The target was a CENP-V/GFA domain-containing protein with the sequence: MLEGSCHCGAVRWTFDGVPQDATACNCTVCRRYGVLWTYDFENERIRVSGQTKAYTRGKTLEFHFCPECGCVAYWRACFAQEDGRRRIAVNLRLTQPDAIAAIPIDHFDGLVSFDDLPRDGRCVRDMWF

The starting design was a 63-residue minibinder with the sequence: QNYSREEKLRMLENFALKHQFLDLESYLHRFAARQGRKKKKFSDKEREKILEEMVKDIYLIHQ

Structure prediction before any mutation:
Amino acid sequence: MLEGSCHCGAVRWTFDGVPQDATACNCTVCRRYGVLWTYDFENERIRVSGQTKAYTRGKTLEFHFCPECGCVAYWRACFAQEDGRRRIAVNLRLTQPDAIAAIPIDHFDGLVSFDDLPRDGRCVRDMWF
Amino acid sequence: QNYSREEKLRMLENFALKHQFLDLESYLHRFAARQGRKKKKFSDKEREKILEEMVKDIYLIHQ
């Protein structure tokens, strides 16, 4: 089980198992956050806790951050799927660097195609460590 | 943005699969319902308007 927290510890997440990918989105929001996402469903492989504020642009996604220390911790879909599950992604930078160092980067084009870009063999340690 | 209609639909399908785990039709209905527009079936004109709003929405999220 992987565990992450904001810098002050008030906002926390858990991820069951090992993430297969770390998503690096190139959009104007994600580049400013400097975030690497891993995706699942809330209350399945990902659980979140602690008081957050949400930064919401548009009507589909919420970006949740710790109001005390400012760390963005996860984004969450504004609506559930028909099966009741809600999409969520957590900020992998909030966990121990050595626990995620070997995870391959999923380059995502959040500016034009909204599709995955070709893999280049880089992993998390090649981006920010 | 100067994207064709087909490019816009592909963008919405990609976004729906990546971020919502929904097909486009399900995404359209959930997006509309969140804004109080619940209908069993939308006309073609209504659908095109909702699709344009959804494109603007994903741009607001990412731009």

All structures and binding changes described here were predicted by computation, and none was measured experimentally.

The first trial changed the binder from S to Y at position 26 and from I to M at position 61, and was predicted to diminish binding. S26 in helix 2 had only grazed target E82, whereas I61 in helix 3 had rested against target T60, L61 and F63. A flexible methionine may have suited that largely hydrophobic patch less well, but the variant could not be placed reliably and neither mutation was isolated.

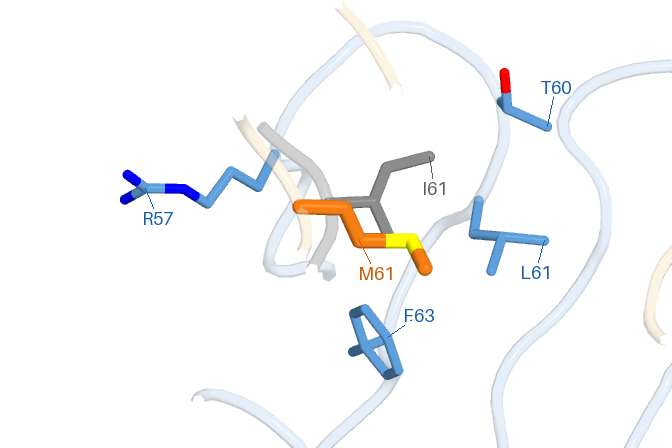
I to M at position 61 near target T60, L61 and F63, with the old side chain in gray, the new one in orange and target residues in blue. Only one of the repeated predictions is pictured each time, with dashes for its possible hydrogen bonds; only those that persist from model to model count as bonds in the text.

The second trial combined F to Y at position 15 with R to I at position 34, and the predicted effect was strongly positive. In helix 1, Y15 kept the phenylalanine's contact with target F114 but not those with T60 and L61. In helix 2, I34 gave up the arginine's hydrogen bond to the target C78 backbone and lay against K59 and F79, while binder F31 gained contact with target T60. A compact hydrophobic residue plausibly suited the aromatic ring and the lysine's aliphatic stem, although the credit could not be divided. Both mutations entered the working design.

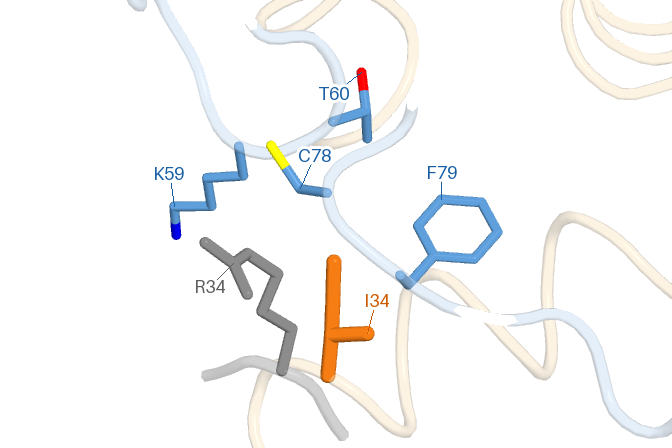
R to I at position 34, with target K59, T60, C78 and F79.

Changing I to A at position 34 was predicted to be damaging. Alanine still touched target F79 but no longer reached K59, and binder F31 shifted from target T60 to F79. The site therefore appeared to need more bulk than a methyl group, and isoleucine was retained.

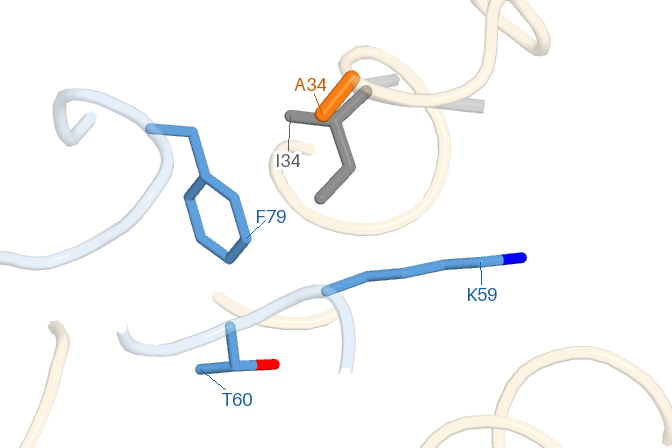
I to A at position 34, with target K59, T60 and F79.

Together, S to E at position 26 and R to S at position 30 were predicted to diminish binding sharply. In helix 2, S30 remained against target F79 but lacked the arginine's hydrogen bond to the A80 backbone. E26, replacing a serine with no stable contact, hydrogen-bonded to the backbone of target E82 while bringing two negative charges close. Either the lost bond or the repulsion could have been responsible.

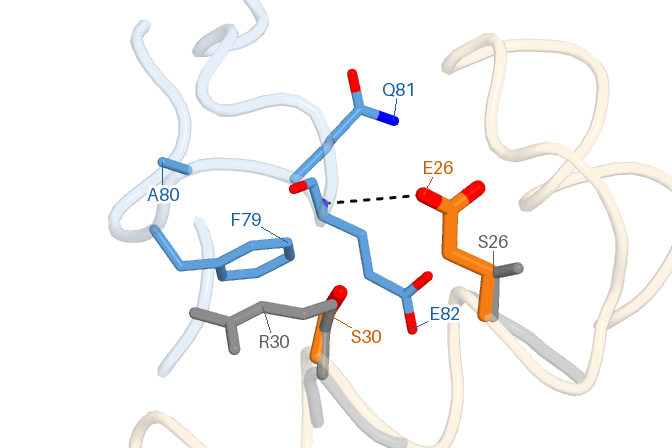
R to S at position 30 and S to E at position 26, with target F79, A80 and E82.

The fifth trial made S to E at position 26 alone, which was predicted to be tolerated. The glutamate again lay near target E82, at no evident cost. This implicated the loss of binder R30 in the preceding result, probably because serine was too short to reach the target backbone. The working design kept S26.

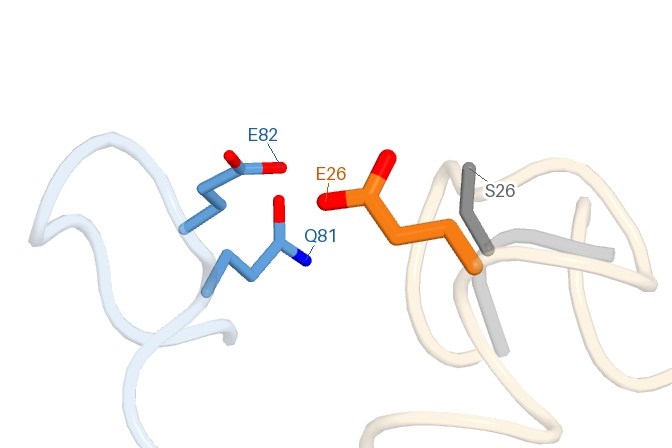
S to E at position 26, with target Q81 and E82.

For K to Y at position 18, the predicted effect was strongly negative. This helix 1 lysine had lain against target Y39 and F108 while forming salt bridges with D106 and D116. Tyrosine preserved both aromatic contacts and added a hydrogen bond to target Y39, but lost both salt bridges. Positive charge thus seemed important beside the acidic pair, and lysine stayed.

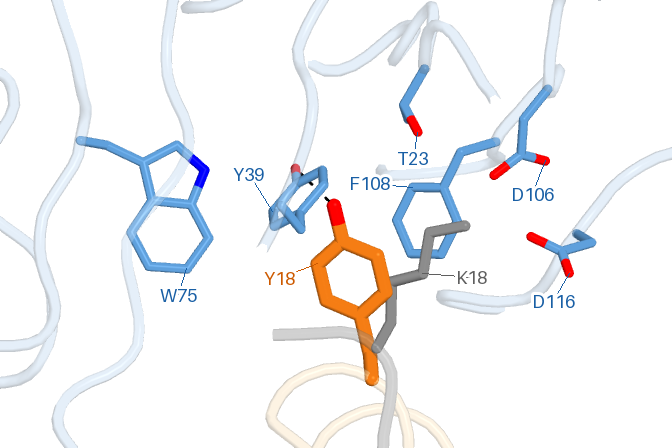
K to Y at position 18, with target Y39, D106, F108 and D116.

Pairing Q to G at position 20 with F to Y at position 21 left predicted binding about unchanged. At the end of helix 1, glycine lost contact with target F79 but kept the backbone hydrogen bond to Q81, which required no side chain. In the adjoining loop, the ring at position 21 moved from target F41 to Q81. New backbone hydrogen bonds from binder K18 and H19 may have offset the losses, which included the salt bridge to target D116. Neither mutation was kept.

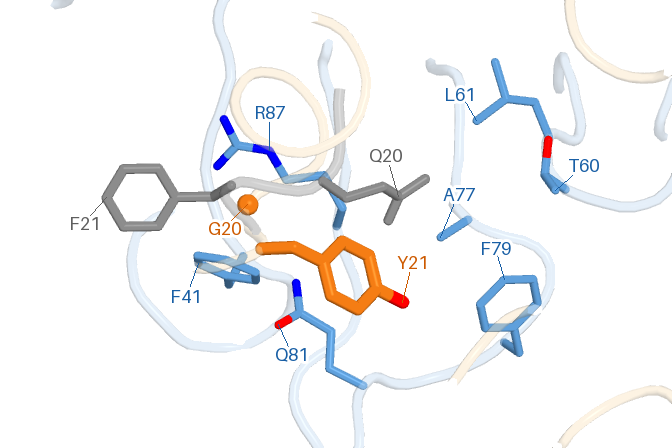
Q to G at position 20 and F to Y at position 21, with target F41, F79, Q81 and R87.

The eighth trial, Y to H at position 3 with L to P at position 60, was predicted to be severely damaging. Y3, in the N-terminal loop, had touched target V112, and L60 had contacted target R57 and G58, with its backbone hydrogen-bonded to R57. Proline lacks an amide hydrogen and may have distorted helix 3, but no dependable binding arrangement emerged, and the histidine may also have contributed.

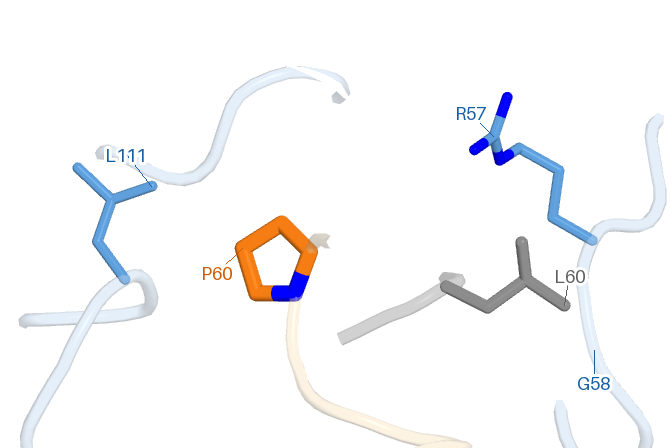
L to P at position 60, laid onto the earlier design's pose, with target R57, G58 and L111.

Mutating D to L at position 57 was predicted to diminish binding greatly. The helix 3 aspartate had sat against target G58 and K59, hydrogen-bonding to the K59 backbone and to T60. Although the variant's placement was uncertain, a leucine side chain could form neither bond, suggesting that this target loop needed a polar partner.

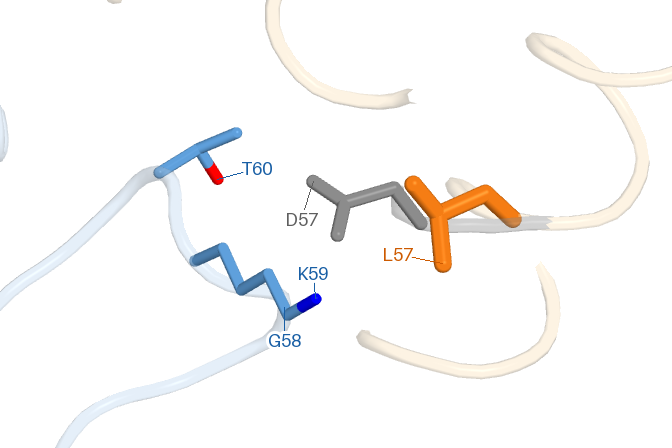
D to L at position 57, with target G58, K59 and T60.

The tenth trial, F to Y at position 31, had a negative predicted effect. Both rings met target T60 from helix 2, so the contacts did not explain the difference. Phenylalanine was retained.

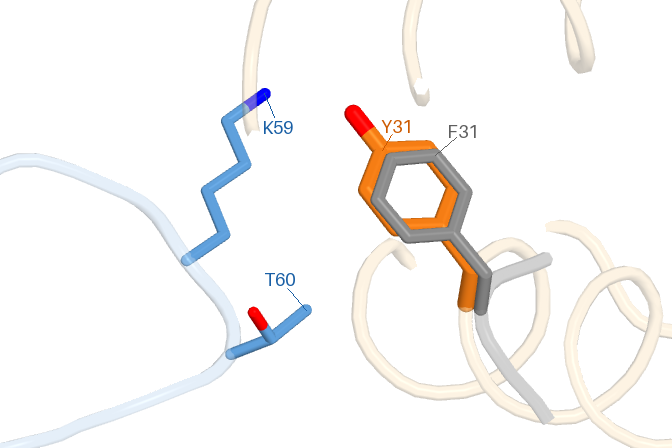
F to Y at position 31, with target K59 and T60.

Combining L to Y at position 60 with Q to W at position 63 was predicted to be highly damaging. Y60 reproduced the leucine's contacts with target R57 and G58. The terminal tryptophan leaned on target L111 and still bonded to its backbone, but the hydrogen bond to T28 disappeared. Binder D57 and Q20 also lost their bonds to target T60 and Q81, respectively. The added bulk may have displaced these polar contacts, though neither mutation could be singled out.

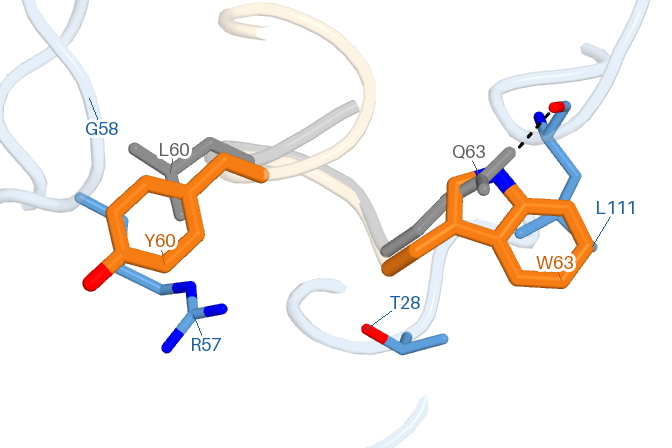
L to Y at position 60 and Q to W at position 63, with target T28, R57, G58 and L111.

The twelfth trial introduced L to H at position 22 and I to T at position 61, with a strongly negative predicted effect. The loop leucine had rested on target Q81, whereas histidine only brushed E82. Threonine touched target L61 in place of G58 and F63. Both mutations made a hydrophobic side chain more polar, so poorer packing at either site could have explained the result.

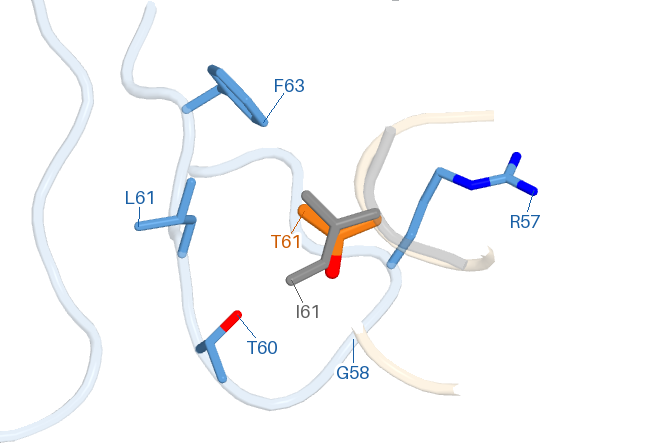
I to T at position 61, with target G58, L61 and F63.

Changing Q to Y at position 20 was predicted to boost binding. Tyrosine kept the glutamine's contact with target F79 and backbone hydrogen bond to Q81, and additionally reached W75, A77 and R87. It also hydrogen-bonded to both the side chain and the backbone of target T60. The ring apparently filled a partly aromatic pocket while its hydroxyl found polar partners. Glutamine had made little use of this space, consistent with the earlier tolerance of glycine. Y20 joined the working design.

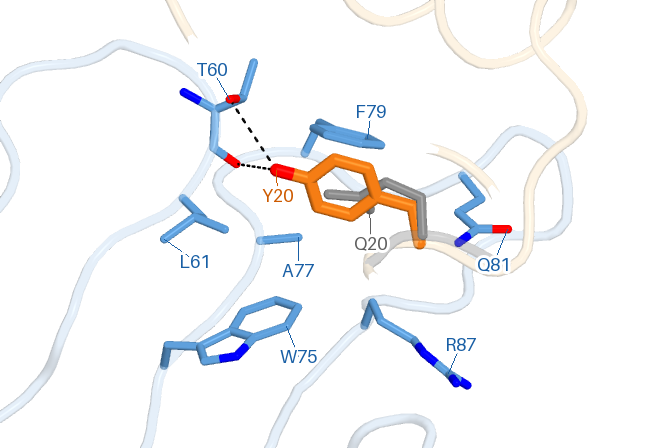
Q to Y at position 20, with target T60, W75, A77, F79 and R87.

Next, Y to M at position 3 with N to Q at position 14 was predicted to be damaging. Methionine did not maintain the contact with target V112. In helix 1, glutamine still touched target D115 but lost the asparagine's contact with F114 and its hydrogen bond to the S113 backbone. Binder Y15 also parted from target F114. The extra methylene may have spoiled a close polar fit, but its effect could not be separated from that of the methionine.

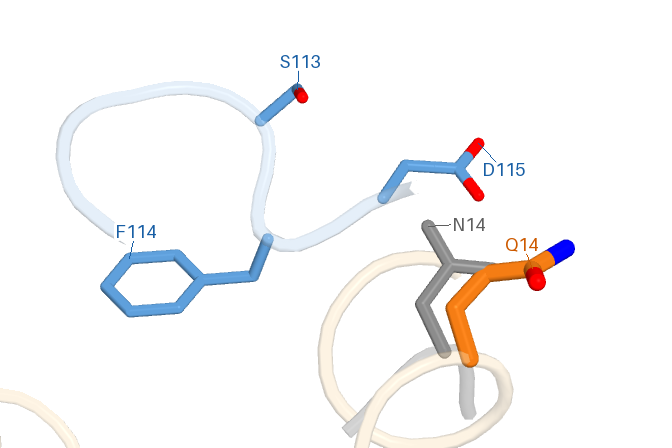
N to Q at position 14, with target S113, F114 and D115.

When S to E at position 26 was repeated in the working design containing Y20, the predicted effect was neutral. Glutamate touched target E82 and hydrogen-bonded to its backbone, a gain perhaps cancelled by charge repulsion and the loss of the bond between binder Y20 and target Q81. Serine remained.

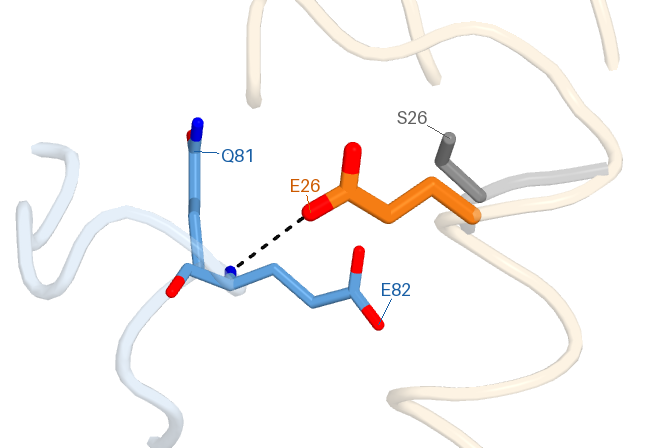
S to E at position 26, beside target Q81 and E82.

The sixteenth trial, L to R at position 17, was predicted to be tolerated. The helix 1 leucine had no persistent target contact, whereas arginine formed a salt bridge with target D115. Such a pair may barely repay the cost of shedding water, and the mutation was not adopted.

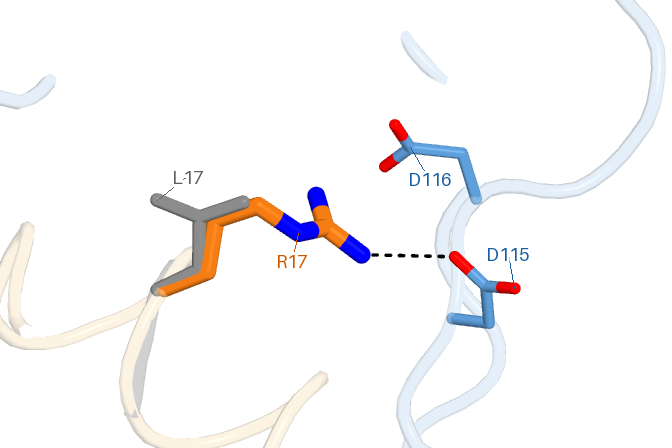
L to R at position 17, with target D115 and D116.

The best design overall came from the thirteenth trial and carried F to Y at position 15, Q to Y at position 20 and R to I at position 34. Its interface was modelled with confidence, and it was predicted to bind far better than the starting design.

Its sequence was: QNYSREEKLRMLENYALKHYFLDLESYLHRFAAIQGRKKKKFSDKEREKILEEMVKDIYLIHQ

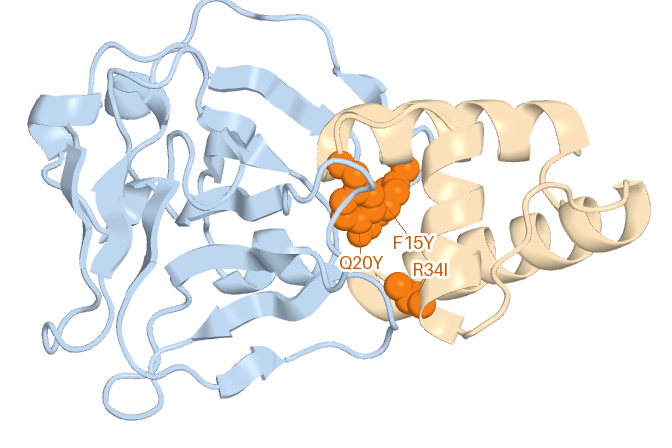
The whole final complex, with the target in pale blue, the binder in pale orange and side chains that differ from the start as orange spheres.

Taken together, the predictions favored a binder with tyrosine at position 20, spanning target T60 and the pocket around W75 and F79, and a hydrophobic residue larger than alanine at position 34, where isoleucine arrived together with Y15. They also favored a positive charge at position 18 for target D106 and D116, a hydrogen-bond acceptor such as aspartate at position 57 for target K59 and T60, a long donor such as arginine at position 30 for the target A80 backbone, and phenylalanine over tyrosine at position 31. Paired mutations gave less certain support for keeping binder Y3, N14, L22 and I61, and for avoiding proline at position 60 or large aromatic residues at positions 60 and 63. Added charges at positions 17 and 26 brought no predicted benefit.